# Reshaping a nanobody against a bacterial nucleotidyltransferase domain

The target was a nucleotidyltransferase domain-containing protein from a Bacteroidota bacterium. The nanobody's site on it spanned an arginine-rich helical stretch, the loop that follows, and neighboring strands.

Target sequence: MVQQSQIDEIVRILAAECRPEKIILFGSHASGHANEDSDLDLAIVKQTDLPRFKRGREIRRALRSGGRRWAFPMDILVFTPDEMADLSGDPYSLVHEILATGKILYESEQPVRLAAQS

Starting nanobody: QVQLQESGGGLVQAGGSLRLSCAASGNTSFITEMGWYRQAPGKEREFVAGITAGLTDYADSVKGRFTISRDNAKNTVYLQMNSLKPEDTAVYYCAADDFNEDDLYWGQGTQVTVSS

The two are predicted to dock like this:
Amino acid sequence: MVQQSQIDEIVRILAAECRPEKIILFGSHASGHANEDSDLDLAIVKQTDLPRFKRGREIRRALRSGGRRWAFPMDILVFTPDEMADLSGDPYSLVHEILATGKILYESEQPVRLAAQS
Amino acid sequence: QVQLQESGGGLVQAGGSLRLSCAASGNTSFITEMGWYRQAPGKEREFVAGITAGLTDYADSVKGRFTISRDNAKNTVYLQMNSLKPEDTAVYYCAADDFNEDDLYWGQGTQVTVSS
């Protein structure tokens, strides 16, 4: 079973090493229905020019630094802020589900650009 | 370890269609994303399409013509290629991103040849 202290350590590492705008826990661990075989599902919001398929490498390297290994599988999804905004309006998208049921574990200070639409 | 097996390549006339498949086997529980790359002779391998949990991404050169999809029950990803052009001629490689690996897993590739 994934412990809250392990989740907190993951967030600390990612916030320090990857400078995300936001980290969101979703799936069974966010809903409280996780079992010993459940993946830890994380959505990372971060500006990047990389295609979606390549984005996870930086994240995984940070989590494996110092020889760390984790006893549970993780799904790591990386979205840009624009992708999150674009997909949040589709009720059948995974992003809509992440925003509706997920838990924000980390949020950086708001940039001036983020406030421009208000 | 993860093994990727592509299929569905071949020779097709311009304007035609092909459907590529890639089946993943082995220890697949750490795979986070699957997708397709291609490499034409004398060129660098380039991204074509990727899919993560239903979210899709495409290179600009194939957008609107190619569609990636995934059957999670079979650990299989598909690339539907329509309106094929001679410029699409390449070896197409399946790729999988694994949480525990720094590098992608790669298939052996399948040749797609589009004749004019």

All structures and binding changes described here were predicted by computation rather than observed. Residues are numbered sequentially along each chain, without an antibody numbering scheme. Every substitution was in the binder, and each design was built on the baseline, the best sequence up to that point. Only an improvement replaced the baseline.

## CDR1, CDR3 and the target's arginines

The first design combined F30→Y and G35→R, and came out level with the baseline in the prediction. Binder F30 had rested on target P73, and tyrosine reached F72 as well. The new arginine, however, put a positive charge near target R60, and binder D98 lost its backbone hydrogen bond to that residue. Gains and costs may have canceled.

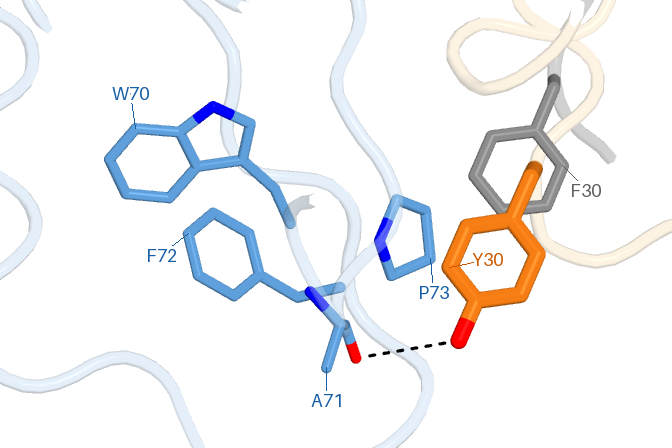
F30→Y beside target W70, A71, F72 and P73, with the old side chain in gray, the new one in orange and target residues in blue. In every panel, a dashed line is a polar contact in that particular model; a bond that most other predictions lack is treated as absent in the text.

F99→P with D102→Y was disfavored by the calculation. Binder F99 had nestled among target R60, L63, M74 and I76, while D102 formed salt bridges with target R61 and R64. The variant could not be placed reliably. Proline is small and restricts the backbone, making it a plausible culprit, though it was not tested alone.

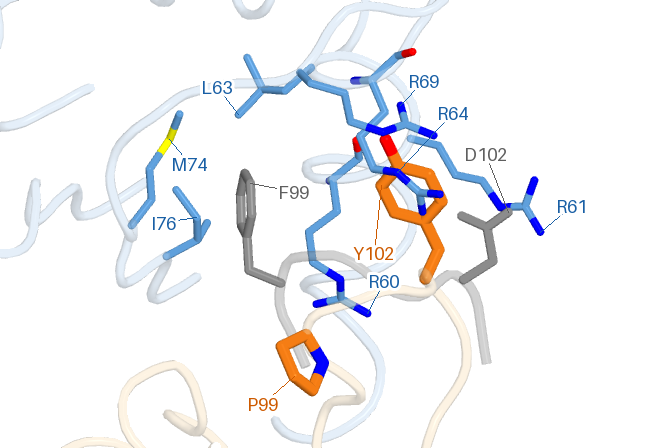
F99→P and D102→Y laid onto the earlier pose, near target R60, R61, L63, R64 and M74.

G35→V with D102→Y left predicted affinity about the same. Binder position 35 made no lasting contact as either residue. Tyrosine traded the aspartate's salt bridges for a backbone hydrogen bond to target R57 and packing against R64, while binder D98 lost its bond to target R60. Losing the charge at 102 was therefore tolerable in this combination.

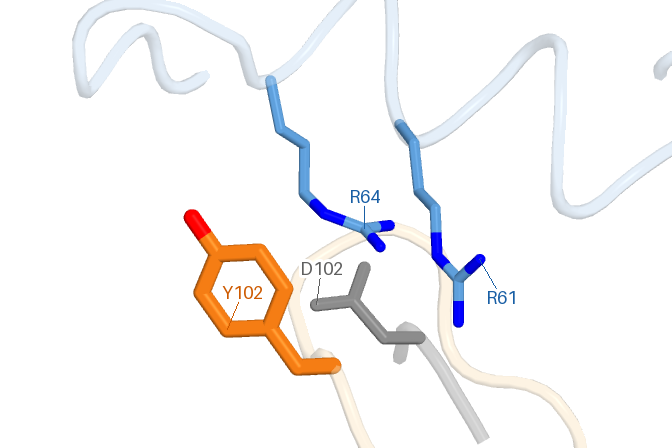
D102→Y beside target R61 and R64.

## CDR2 and the flanks of CDR3

Pairing F30→G with L55→F gave a design that was inferior by the score. Binder F30 had touched target P73, and L55 had lain against target R52 and F79. Glycine removes a side chain and loosens the backbone, whereas phenylalanine adds bulk. With no dependable pose, the two effects could not be separated.

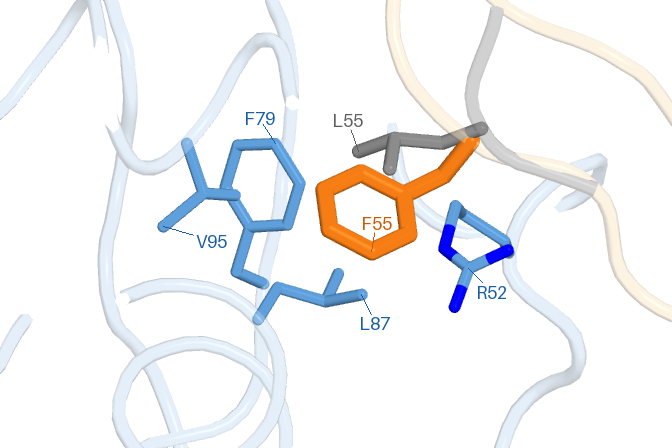
L55→F laid onto the earlier pose, among target R52, F79, L87 and V95.

The calculation had no clear preference for or against E33→A with A53→M. Binder E33 had only grazed target R52, and alanine met target F53 instead. Methionine reached target D75 and L77, where the original A53 had just brushed target L94. The added packing brought no net predicted gain.

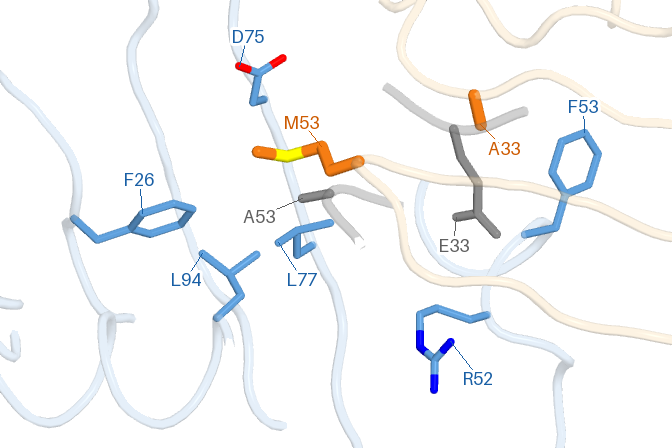
A53→M and E33→A among target R52, F53, D75, L77 and L94.

A95→L was expected to leave affinity essentially unchanged. Neither side chain at this CDR3 position held a contact with the target, so the extra hydrophobic bulk apparently had nothing to engage.

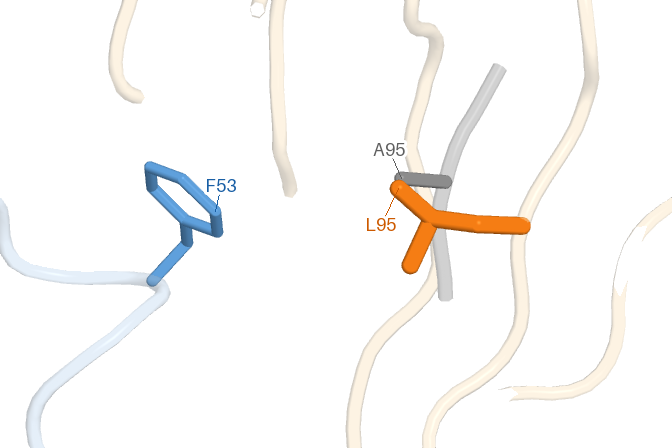
A95→L with target F53.

A96→S together with D102→N came out behind in the prediction. Binder A96 had no persistent target contact, while asparagine removed the charge that had paired D102 with target R61 and R64. No trustworthy pose emerged. Since tyrosine had been tolerated at 102, charge loss alone was an incomplete explanation, and serine may have disturbed the loop.

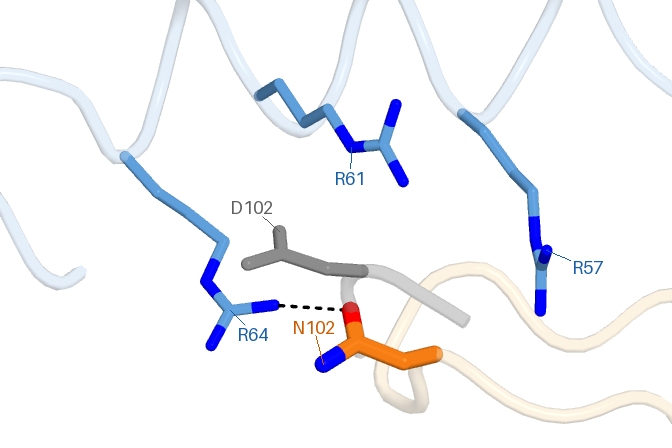
D102→N near target R57, R61 and R64.

T52→L with D57→E was on a par with the baseline by the score. Binder T52 had touched only target L77, whereas leucine also met F26, D75 and L94. Binder position 57 moved from target R52 to L94. The pose shifted, bringing binder T32 to target D75 and binder L55 to target E97, but separating L55 from target F79 and binder D98 from target R60. In effect, one set of contacts was exchanged for another.

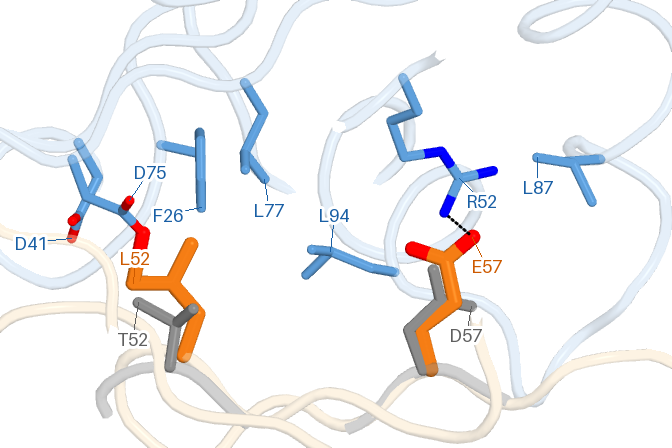
T52→L and D57→E near target F26, R52, D75, L77 and L94, with the old binder laid onto the new pose.

On its own, L55→D was expected to reduce affinity. Leucine had leaned against target R52 and F79, and the variant's placement was too uncertain to interpret. Aspartate can pair with arginine, but in this version of CDR2 that possibility apparently did not make up for the lost hydrophobic side chain.

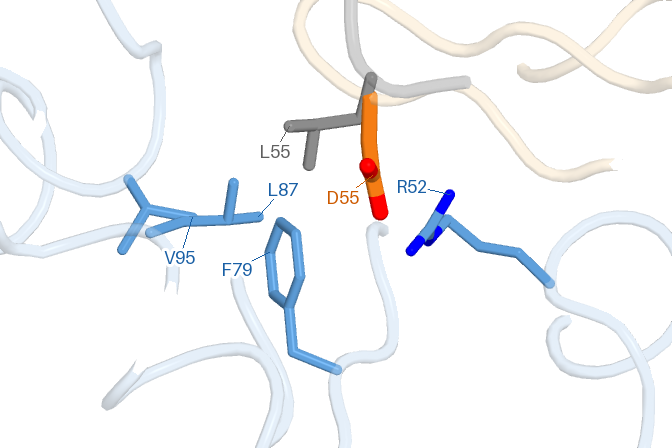
L55→D laid onto the earlier pose, among target R52, F79, L87 and V95.

## Contacts across the three CDRs

S29→R came out ahead in the prediction. Serine had scarcely reached target P73, whereas arginine lay against it and hydrogen-bonded to the backbone of target A71. A long hydrogen-bond donor seemed to suit this loop, even on a positively charged target, because its partner was backbone. R29 joined the baseline.

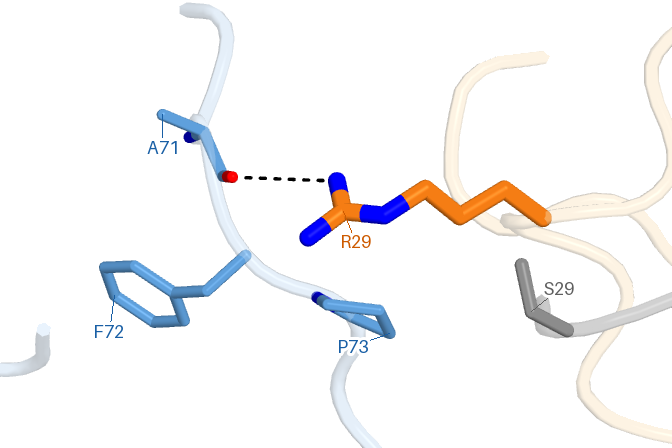
S29→R beside target A71, F72 and P73.

The calculation disfavored E33→Y with D102→W. Binder E33 now skimmed target F53, and tyrosine found no stable partner. D102, which in this baseline had a salt bridge to target R64 and a backbone hydrogen bond to R57, gave way to a tryptophan that kept the latter, added one to R61 and lay along R61 and R64. Removing two acids opposite so many arginines may have outweighed that packing.

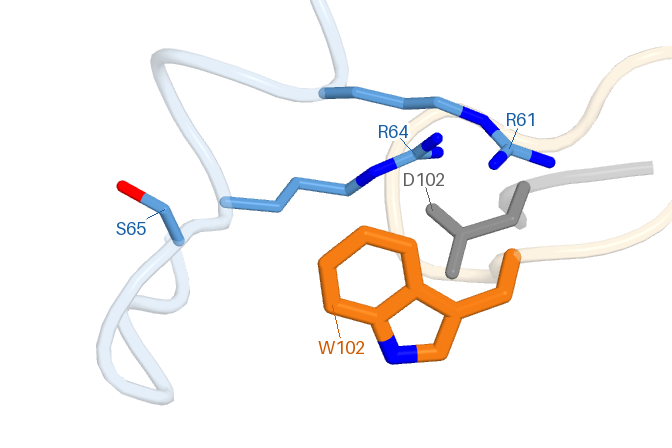
D102→W beside target R61, R64 and S65.

L55→F, this time alone, was expected to enhance affinity. In the current baseline, leucine contacted target R52, L77, F79 and L94. Phenylalanine kept these and extended to L87, probably filling the largely hydrophobic patch better. This cast suspicion on F30→G in the earlier pairing, although the baseline had since changed. F55 was carried forward.

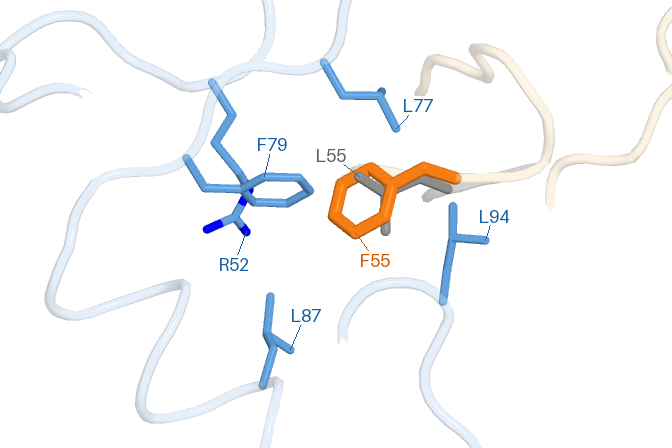
L55→F among target R52, L77, F79, L87 and L94.

T32→S with F99→L was superior by the score. Threonine had touched target R60 and hydrogen-bonded to D75 and the M74 backbone, while serine bonded to R60 instead. Leucine gave up target L63 but retained the phenylalanine's packing with R60, W70 and M74 and its backbone bond to R64.

Elsewhere, binder E33 gained a salt bridge to target R60, binder D102 gained a backbone bond to target R57, and binder R29 slipped off target P73. The smaller side chains may have let the loops settle better around R60. Both entered the baseline, with neither separately credited.

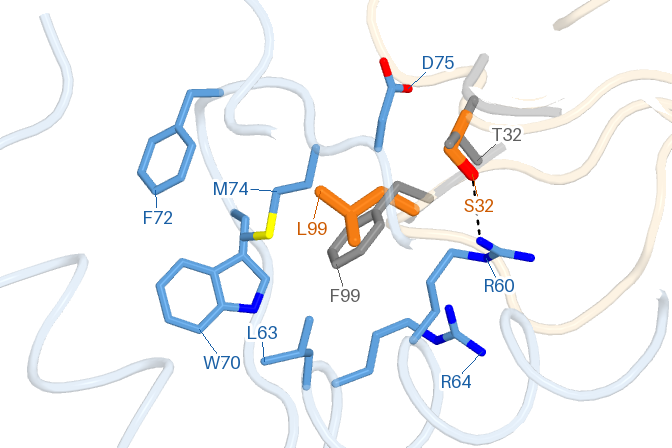
F99→L and T32→S among target R60, L63, R64, W70, M74 and D75.

## The target's loop and adjoining helix

F30→W was inferior by the score. Both rings contacted target A71, F72 and P73, so the differences lay elsewhere. Binder R29 regained target P73 and binder S32 switched from target R60 to D75, but the salt bridge from binder E33 to target R60 and the packing of binder D97 on target R57 disappeared. The larger ring may have nudged its neighbors out of place.

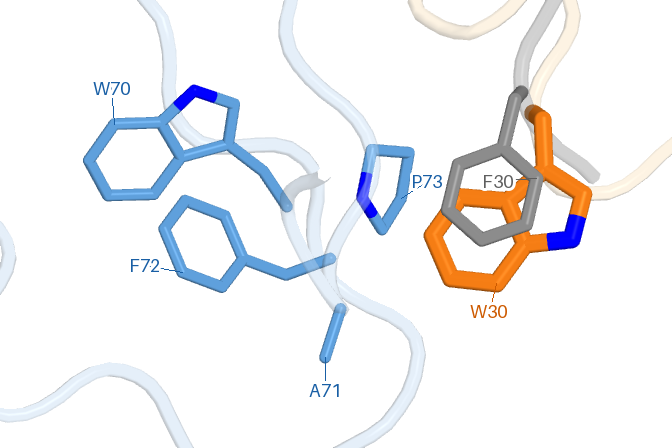
F30→W beside target W70, A71, F72 and P73.

N100→D came out far behind in the prediction. Asparagine had rested against target R69, made a backbone hydrogen bond to it, and bonded to the backbone of target W70. Aspartate kept only glancing contact with target R64 and R69. CDR1 also lost its bonds to target A71 and R60, despite new contacts with P73 and M74. Asparagine's amide can donate a hydrogen bond and aspartate's carboxylate cannot, which probably mattered more than the attraction of nearby arginines.

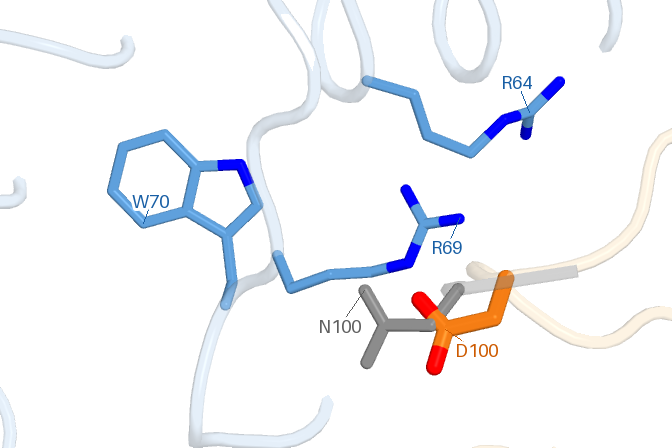
N100→D near target R64, R69 and W70.

F30→L with D98→A was expected to lower affinity. Leucine retained target F72 and P73 but missed A71, although binder R29 recovered its contact with target P73. Binder position 98 remained on the fringe of target R60 and R64. Either reduced loop coverage or the loss of a negative charge could have been responsible.

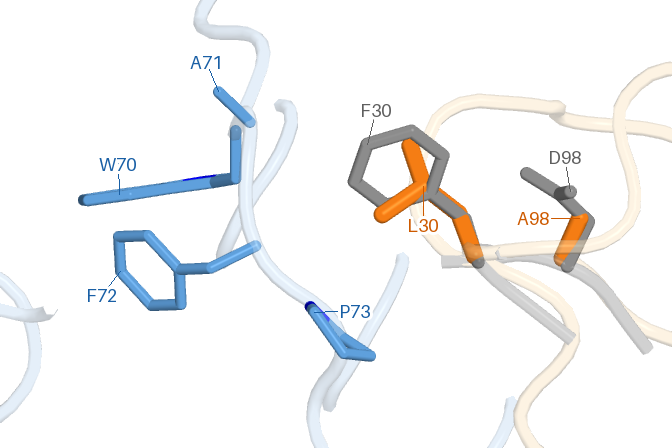
F30→L, from the design also carrying D98→A, beside target W70, A71, F72 and P73.

The single substitution D102→I was disfavored by the calculation. Isoleucine touched target R64 but lost the aspartate's salt bridge to it and the backbone bond to R57. Binder D97 also let go of target R57. Binder S32 traded target R60 for M74 and D75, and binder N100 gained a backbone bond to target R64, evidently without compensating. Here the acid appeared to help hold CDR3 against the arginines.

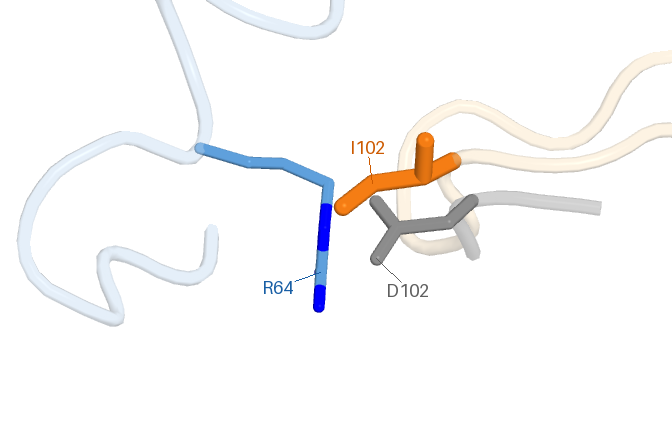
D102→I beside target R64.

## CDR2 around target R52

G54→R with F55→D was favored by the calculation. Glycine had made no sustained contact, whereas arginine stretched along target F26 and L77 and formed a salt bridge with D41. Aspartate surrendered the phenylalanine's hydrophobic patch for a salt bridge with target R52. Binder T56 gained a backbone hydrogen bond to R52, and binder D57 bonded to the target F53 backbone. Binder S32 lost its bond to target R60, and binder Y37 and T52 parted from target F53 and L77, respectively.

Aspartate at 55 had fared poorly on the starting sequence, so its value seemed to depend on context, perhaps on R54 anchoring the loop. Arginine was never tested alone there, and both substitutions were kept.

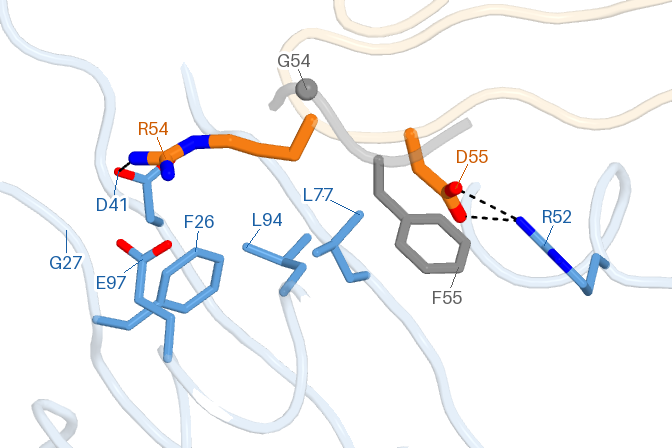
F55→D and G54→R among target F26, D41, R52, L77 and L94.

D57→N made no appreciable difference to predicted affinity. Aspartate's hydrogen bond to the target F53 backbone was replaced by packing against that residue, an apparently even trade, so the baseline retained D57.

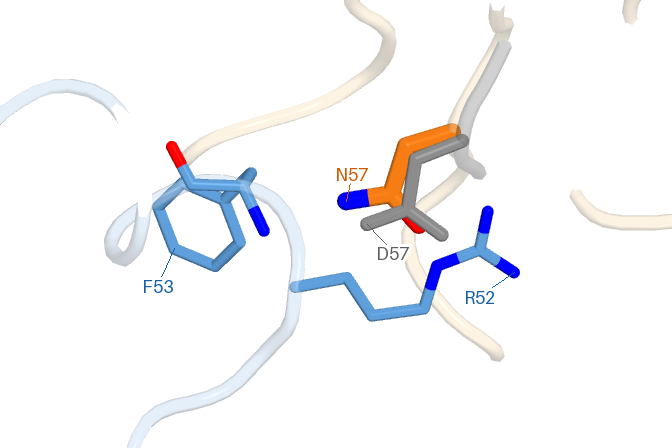
D57→N beside target R52 and F53.

## What the target wants from a binder

The best design carried S29→R, T32→S, G54→R, L55→D and F99→L. It came out far ahead of the starting nanobody in the prediction, with a confidently modeled interface.

Final nanobody: QVQLQESGGGLVQAGGSLRLSCAASGNTRFISEMGWYRQAPGKEREFVAGITARDTDYADSVKGRFTISRDNAKNTVYLQMNSLKPEDTAVYYCAADDLNEDDLYWGQGTQVTVSS

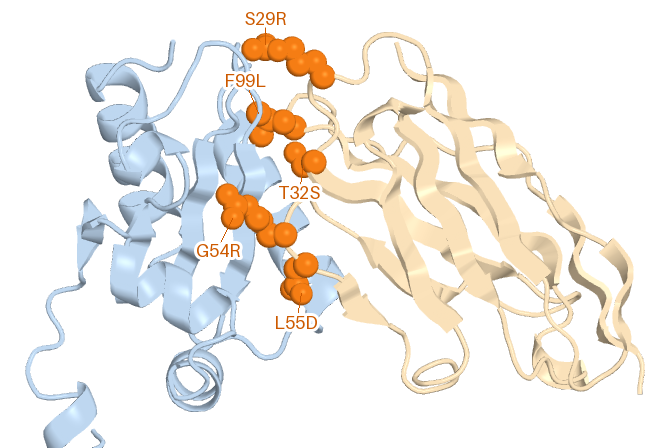
The final complex, with the target in pale blue, the binder in pale orange and side chains that differ from the start as orange spheres.

At the target's R69–P73 loop, the predictions favored backbone recognition and well-sized packing: arginine at binder 29, phenylalanine at 30 and the neutral amide of asparagine at 100. Along the helix, the favored arrangement set binder E33, D97 and D102 against target R57, R60 and R64, with compact S32 and L99, tested together, beside R60. In CDR2, phenylalanine at 55 suited the hydrophobic patch, but the calculation preferred R54 and D55 as a pair, bridging to target D41 and R52.

Above all, the predictions argued against aspartate at binder 100. They also disfavored tryptophan at 30, isoleucine at 102 and aspartate at 55 in the starting context. Extra bulk at 35 or 95 showed no predicted benefit. On this arginine-rich surface, charge appeared to help when it was positioned to meet a specific partner without sacrificing a more useful hydrogen bond.